# Fitting a minibinder to ribosomal protein L7/L12

How does a small protein grip a surface that is both oily and acidic? This mostly helical site on bacterial 50S ribosomal protein L7/L12 mixes nonpolar side chains, which benefit from burial, with carboxylates, which are costly to take out of water.

The target sequence: MSTVDLIINHITNQTMTYKMLREFTPFSLSEIKYRIEKNEPVMSVNDLKLDELKKIREVINRLNNLGTKVIVKDVTGEITLEVLNNMIASYEGIAEDTEEIDELMFSDED

The starting binder, 79 residues long: SKEEFRDLVEEFQIVIVALKNMLERVEEREGADSEAAKFIKETKENASEYYRKELQKYKKKFPKKYFNKVQERLSKLLQ

The predicted pose of the binder on its target:
């Protein structure tokens, strides 16, 4: 399984950043501090799961709004938010196409 | 079951699109002849073969028209 990893590069608005990370992760404050200090991911999601990708995207957007600098990585290395958005859009299109096929094949023709 | 087949088709598409997108980024960054690009390309080919084989197990479990339409869409999506 490969992941999209979120790493804190430079923390800003420290109290709000920790509060937000506590809200979206199961980690204790001390574990979050450790991961930031060691440049380890504070959040990791399955790169094939649409709902998980949407969640980490929301976290990234909130951190950016706080001025906290982040690095996002996958198995190919560092990726941009644009790349993450394209991944999400691709998977949304596949989900829609799958539902459309089922409806056409099972509702009217056979 | 219909749900199992639908999940397999969706999974196939997601995996192949993910590998295609990774390959494009790695090829742009490191070149198409890089070891990383070759590995992703081989992984994509192996994944395609695996999923096609798994999908063939469903060929006789559904109406022929449904199976053929799904195969046609997969071919267009995967090029």
């Amino acid at each position: 399984m490969s992941t999209v990893d979120l790493i804190i590069n430079h923390i800003t608005n420290q109290t709000m950043t920790y509060k937000m990370l506590r809200e979206f992760t199961p980690f204790s404050l001390s574990e979050i501090k450790y991961r930031i200090e060691k440049n380890e991911p504070v959040m990791s999601v399955n790169d094939l799961k649409l709902d998980e990708l949407k969640k980490i995207r929301e976290v990234i957007n909130r951190l950016n709004n706080l001025g906290t600098k982040v690095i996002v990585k996958d198995v190919t290395g560092e990726i941009t938010l644009e790349v993450l958005n394209n991944m999400i859009a691709s998977y949304e299109g596949i989900a829609e196409d799958t539902e459309e096929i089922d409806e056409l094949m099972f509702s009217d023709e056979d | 079951s219909k749900e199992e087949f639908r999940d397999l088709v969706e999974e196939f598409q997601i995996v192949i699109v993910a590998l295609k997108n990774m390959l494009e980024r790695v090829e742009e960054r490191e070149g198409a002849d890089s070891e990383a690009a070759k590995f992703i390309k081989e992984t994509k080919e192996n994944a395609s073969e695996y999923y096609r084989k798994e999908l063939q197990k469903y060929k006789k479990k559904f109406p022929k028209k449904y199976f053929n339409k799904v195969q046609e869409r997969l071919s267009k999506l995967l090029q």

Every structure and outcome here is computed from a predicted complex, and none is measured. Each trial makes a few swaps in the parent, the best binder so far.

## Trial 1: V17T, N21L and L77Y

Problem: Do V17T, N21L and L77Y cost us anything in binding?

Solution: No, predicted binding improves, and this becomes the parent. In binder helix 1, Thr17 meets target Tyr91 where valine met Ile94, and Leu21 rests on target Met87 where asparagine only grazed Ser90. In helix 3, Tyr77 replaces an idle leucine, touching target Ile94 and hydrogen bonding to Asp97. Both nonpolar cover and the new bond plausibly help, but the swaps share the credit.

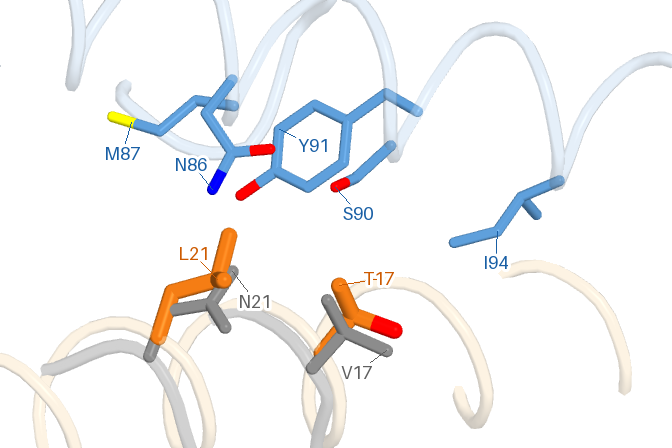
V17T and N21L, old side chains gray and new ones orange, with target Asn86, Met87, Ser90, Tyr91 and Ile94 in blue. Each close-up shows one of several predicted models, with close polar atoms joined by dashes; the discussion ignores those that don't recur across predictions.

## Trial 2: Q13F, M22N and K69V

Problem: We are deciding whether to order the Q13F, M22N, K69V variant. Should it bind better or worse than the parent?

Solution: Neither; the prediction is about the same, so the parent stays. Binder Phe13 keeps target Ile94 and adds Thr98, while binder Asn22 keeps target Thr76 but loses Val75. Binder position 69 moves from target Leu104 to Ile101. Gains and losses may cancel.

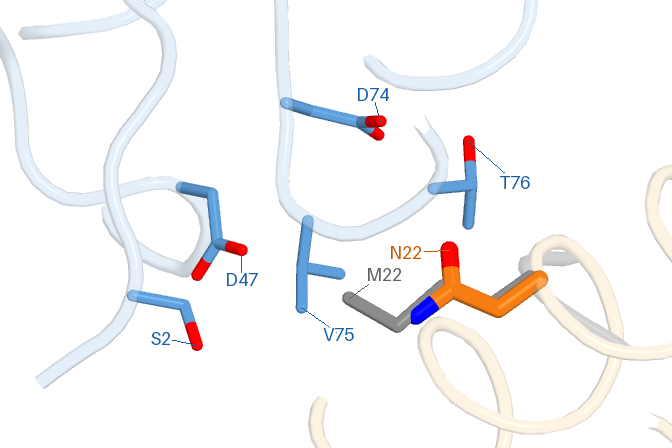
M22N with target Asp74, Val75 and Thr76.

## Trial 3: T17W and R73F

Problem: Do T17W and R73F weaken or strengthen binding?

Solution: They weaken predicted binding and are dropped. Binder Trp17 leaves target Tyr91 for Ile94 and a hydrogen bond to Ser90. Binder Phe73 lies against target Asp97 and Ile101 but cannot make arginine's salt bridges to Asp97 and Glu100. Either the added bulk or the lost charge could be responsible.

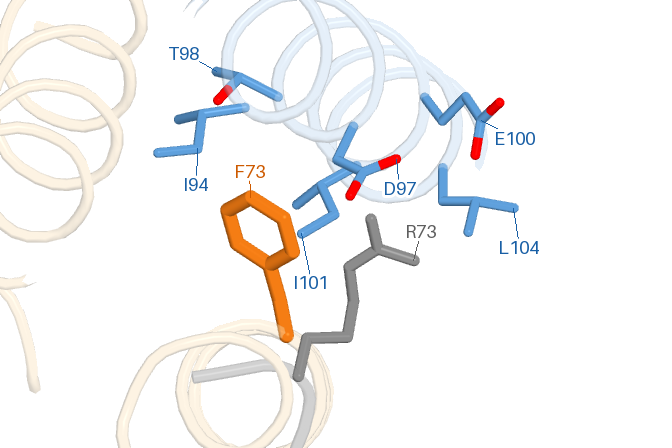
R73F with target Asp97, Glu100 and Ile101.

## Trial 4: I14L and A36R

Problem: Suppose someone swaps in I14L and A36R. Is that an upgrade?

Solution: No, it is predicted to be a wash, and the parent stands. Binder Leu14, branched differently from isoleucine, holds target Tyr91 and Ile94 but loses Leu48. In binder helix 2, Arg36 hydrogen bonds to the backbone of target Thr76, where alanine had no steady partner. A new bond need not bring a net gain.

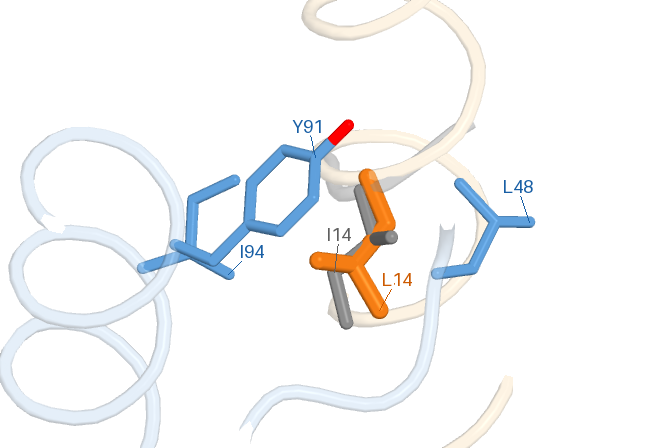
I14L with target Leu48, Tyr91 and Ile94.

## Trial 5: L21F, R29N and V70S

Problem: Does the L21F, R29N, V70S variant enhance binding?

Solution: No, it sharply reduces predicted binding and is discarded. Binder Phe21 spreads beyond target Met87 to Asn86 and Ser90. However, the binder's shorter Asn29 loses the hydrogen bond to the backbone of target Thr76, and its polar Ser70 lets go of target Ile101. Those losses are plausible causes, though the larger ring may also fit poorly.

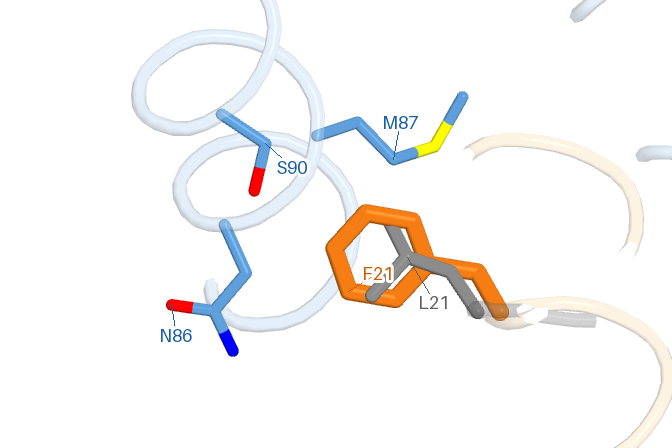
L21F with target Asn86, Met87 and Ser90.

## Trial 6: A36R and R73L

Problem: Do A36R and R73L cost us any binding?

Solution: No cost; predicted binding holds, and we keep the parent. Binder Leu73 gives up the salt bridges to target Asp97 and Glu100 but still touches Asp97 and Ile101. Compensation may come from binder Lys69, which now pairs with target Glu100, or binder Arg36, which bonds to the target backbone at Val75 and Thr76.

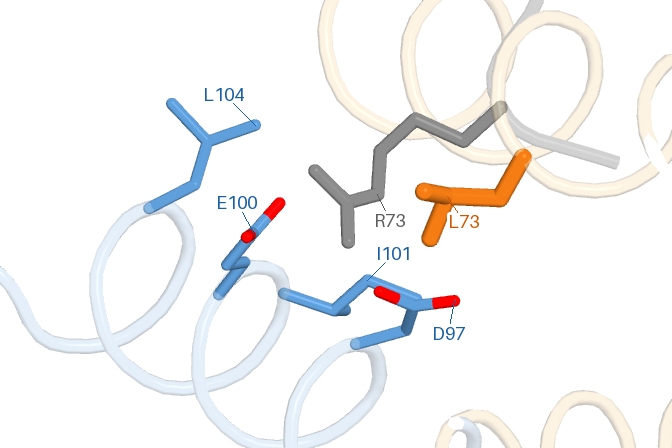
R73L with target Asp97, Glu100, Ile101 and Leu104.

## Trial 7: Q13F and Y66V

Problem: If we order the Q13F, Y66V variant, should we expect better or worse binding?

Solution: Better; predicted binding improves, making this the parent. Binder Phe13 touches target Ile101 as well as glutamine's partner, Ile94. In binder helix 3, Val66 meets target Leu104 and Met105, where tyrosine met only Leu104. Both swaps match nonpolar side chains to nonpolar surface. Q13F brings no net gain in trial 2, which hints at a role for valine without isolating it.

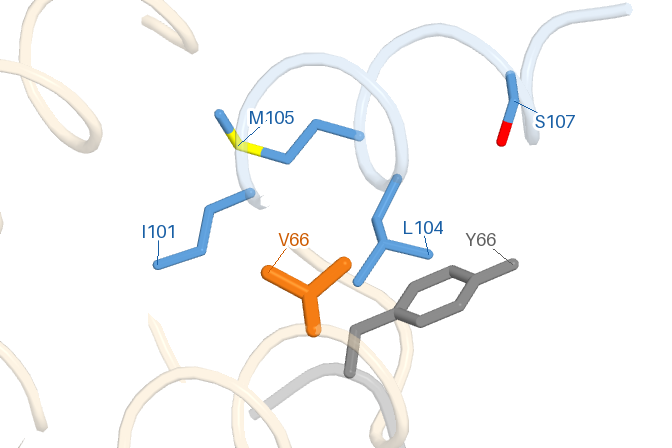
Y66V with target Ile101, Leu104 and Met105.

## Trial 8: F62M and P63V

Problem: Do F62M and P63V weaken or strengthen binding?

Solution: Neither; computed binding is steady, and the parent remains. In a binder loop, Met62 takes over phenylalanine's contact with target Met105, while Val63 loses proline's faint brush with target Asp108. One greasy side chain seems able to stand in for another here.

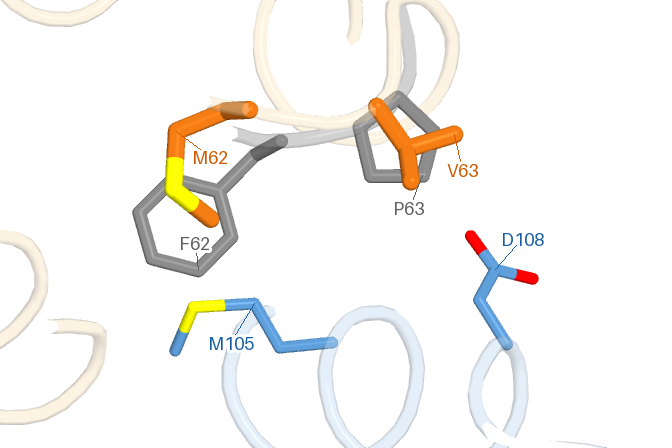
F62M and P63V with target Met105 and Asp108.

## Trial 9: R73N and Y77F

Problem: Suppose we swap in R73N and Y77F. Is that an upgrade?

Solution: No, a predicted downgrade, so neither is kept. Binder Asn73 still touches target Asp97 but forms no salt bridge with it or Glu100. Binder Phe77 stays on target Ile94 but lacks the hydroxyl that bonds to Asp97. Since both residues remain in contact, the missing polar interactions are the likely cost.

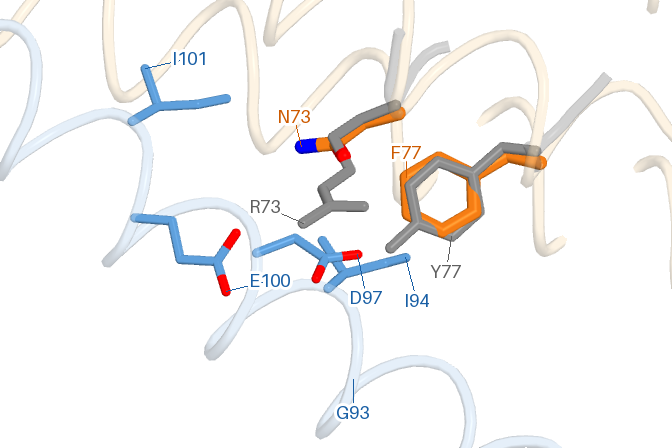
R73N and Y77F with target Ile94, Asp97 and Glu100.

## Trial 10: K2Y and K69R

Problem: Does the K2Y, K69R variant enhance binding?

Solution: Yes, it enhances predicted binding and becomes the parent. At the start of binder helix 1, Tyr2 gives up lysine's salt bridge to target Glu109 and its bond to the Met105 backbone. It still covers target Met105 and Phe106, and now hydrogen bonds to both the side chain and backbone of Asp102. Binder Arg69 keeps lysine's partners, target Glu100 and Leu104, so tyrosine looks the likelier contributor, though it is not tested alone.

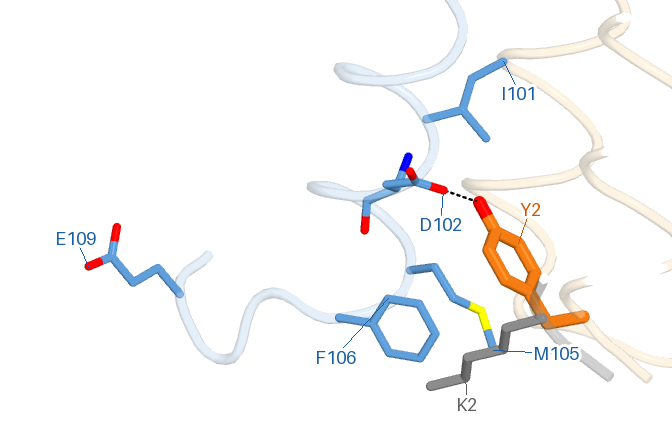
K2Y with target Asp102, Met105, Phe106 and Glu109.

## Trial 11: I14L and A36R

Problem: On this parent, do I14L and A36R cost us anything?

Solution: No, modelled binding holds, and the parent is unchanged. As in trial 4, binder Leu14 loses target Leu48 while binder Arg36 finds the backbone of target Thr76. The effects may offset each other, or both may be small.

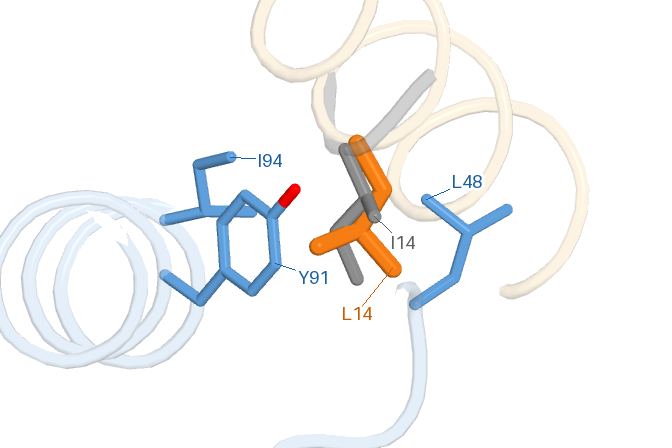
I14L with target Leu48, Tyr91 and Ile94.

## Trial 12: Y2K and Y77L

Problem: We are considering an order for the Y2K, Y77L variant. Does it bind better or worse than the parent?

Solution: Worse; predicted binding drops, and the tyrosines stay. Binder Lys2 returns to target Glu109, abandoning Asp102, Met105 and Phe106. Binder Leu77 loses target Ile94 and Asp97, and binder Lys76 also loses its salt bridge to Asp97. This joint reversal suggests that a ring bearing a hydroxyl suits spots where nonpolar and acidic groups adjoin.

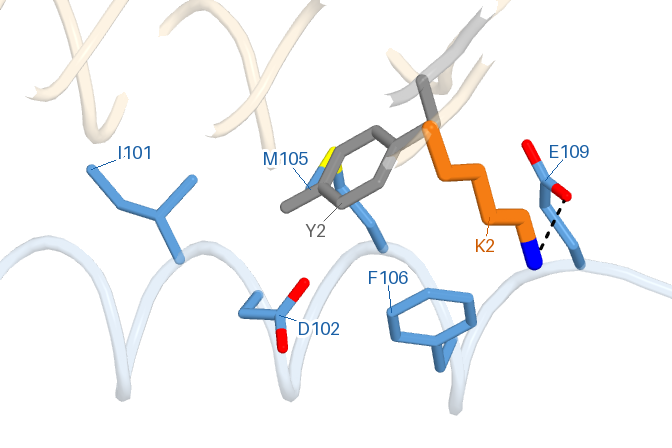
Y2K with target Asp102, Met105, Phe106 and Glu109.

## Trial 13: I14L and A18S

Problem: Do I14L and A18S weaken or strengthen binding?

Solution: Neither; the prediction is steady, and we retain the parent. Binder Leu14 again loses target Leu48, while binder Ser18, like alanine, only skims the target. With no Arg36 to compensate, the Leu48 contact looks dispensable, although binder Thr17 does pick up target Tyr91.

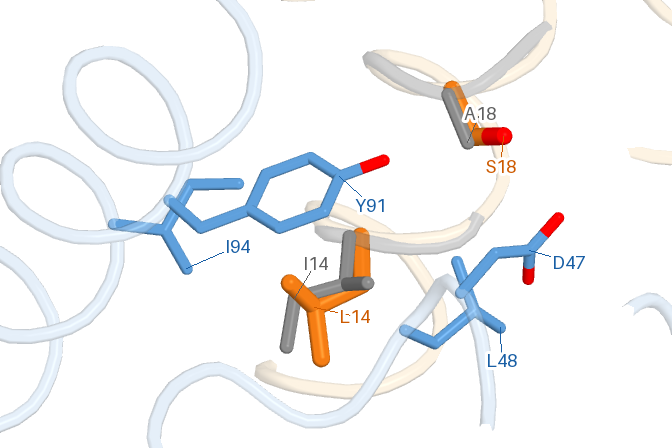
I14L and A18S with target Asp47, Leu48, Tyr91 and Ile94.

## Trial 14: M22S and R73M

Problem: Suppose M22S and R73M go in. Is that an upgrade?

Solution: No, more of a wash in the prediction, so neither carries forward. Binder Ser22 scarcely reaches target Val75 and Thr76. Binder Met73 loses arginine's salt bridges but lies along target Asp97 and Ile101, while binder Arg69 gains a bridge to Asp97. As in trial 6, a neighbor may cover for the missing charge.

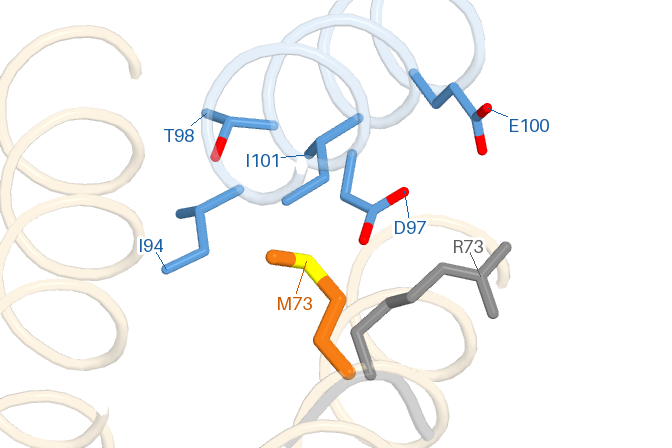
R73M with target Asp97, Glu100 and Ile101.

## Trial 15: R6V and K65R

Problem: Does the R6V, K65R variant enhance binding?

Solution: No, it reduces predicted binding and is set aside. In binder helix 1, Val6 loses arginine's hydrogen bond to target Thr98 and salt bridge to Asp102, and binder Tyr2 loses Asp102 too. Binder Arg65 trades a bond to the backbone of target Leu104 for a salt bridge to Asp108, apparently too little to repay the disruption around Asp102.

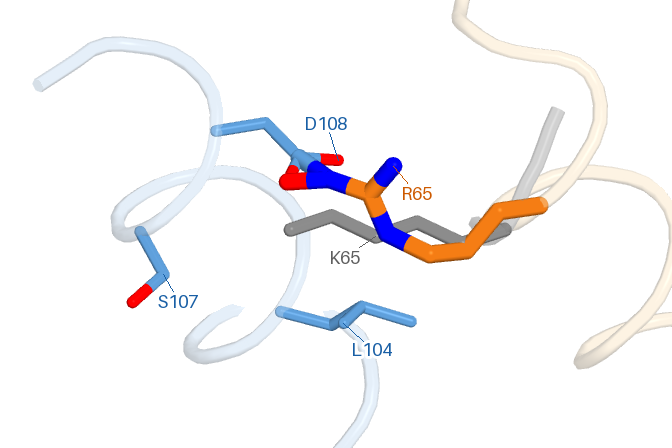
K65R with target Leu104, Ser107 and Asp108.

## Trial 16: V9I and V15K

Problem: Do V9I and V15K cost us anything?

Solution: No cost is predicted, and the parent stays. Binder Ile9 only grazes target Thr98 and Ile101, and binder Lys15 is as marginal against target Leu48 as valine. These helix 1 positions seem too peripheral for the swaps to matter.

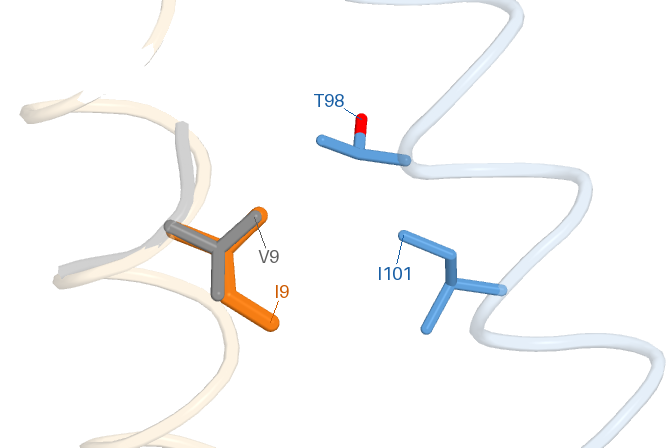
V9I with target Thr98 and Ile101.

## Trial 17: I14L and R29L

Problem: Before ordering the I14L, R29L variant, should we expect it to bind better or worse?

Solution: Worse; predicted binding drops, and we keep the parent. Binder Leu14 loses target Leu48 as usual, and binder Leu29 cannot make arginine's hydrogen bond to the backbone of target Thr76. Because I14L is tolerated in trials 4, 11 and 13, suspicion falls on losing Arg29, in agreement with trial 5.

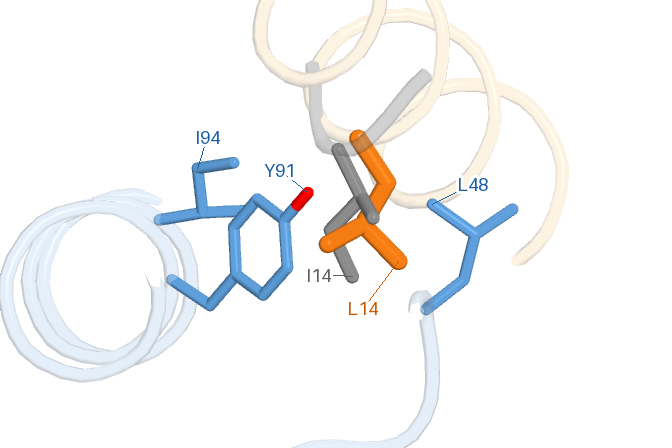
I14L with target Leu48, Tyr91 and Ile94.

## Trial 18: R6T, M22Q and V66F

Problem: Do R6T, M22Q and V66F weaken or strengthen binding?

Solution: They weaken modelled binding and are not kept. Binder Thr6 loses the polar links to target Thr98 and Asp102, while binder Gln22 preserves contact with target Val75 and Thr76. Binder Phe66 adds target Ile101, but binder Tyr2 slips off target Phe106 and binder Pro63 off target Met105. Losing Arg6 echoes trial 15, though the bulkier ring may contribute.

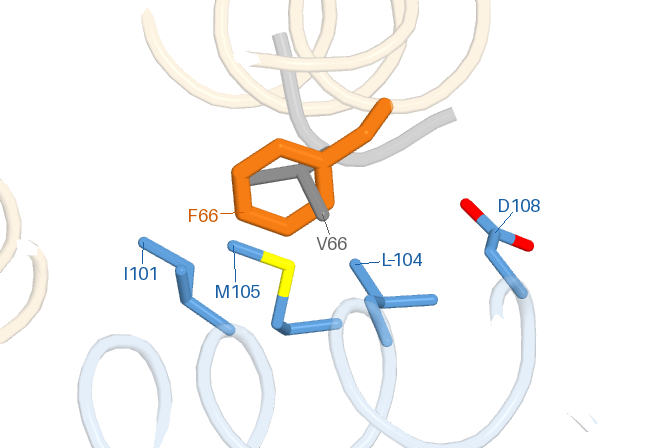
V66F with target Ile101, Leu104 and Met105.

## What this target wants

The best design comes from trial 10. It carries K2Y, Q13F, V17T, N21L, Y66V, K69R and L77Y, has a confidently modelled interface, and is predicted to bind far better than the start.

Its sequence: SYEEFRDLVEEFFIVITALKLMLERVEEREGADSEAAKFIKETKENASEYYRKELQKYKKKFPKKVFNRVQERLSKYLQ

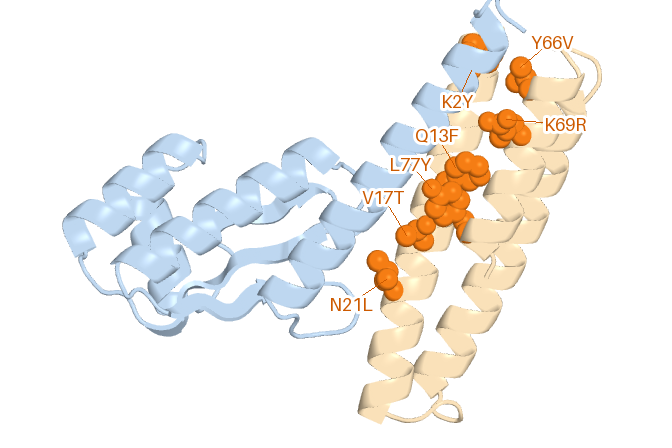
The whole final complex, target pale blue and binder pale orange, with side chains that differ from the start as orange spheres.

The predictions favor nonpolar cover along the target helix, supplied by binder helices 1 and 3. Binder Leu21 meets target Met87, binder Phe13 and Ile14 gather at target Ile94, and binder Val66 and Val70 cover target Ile101, Leu104 and Met105. At binder positions 2 and 77 they favor tyrosine, which can cover nonpolar surface while bonding to a neighboring aspartate.

They also favor arginine at binder position 6, for target Thr98 and Asp102, and at position 29, for the backbone of target Thr76. Binder Arg25 pairs with target Asp74 but goes untested. Positive charge facing target Asp97 and Glu100 seems useful, though leucine or methionine is tolerated at binder position 73 in variants where position 69 gains a salt bridge.

Since swaps always come in groups, these preferences are inferences. The predictions argue against shortening binder Arg6 or Arg29, removing both interface tyrosines, or stripping several polar partners from target Asp97 at once. Extra contact from a larger ring does not, by itself, foretell a better design.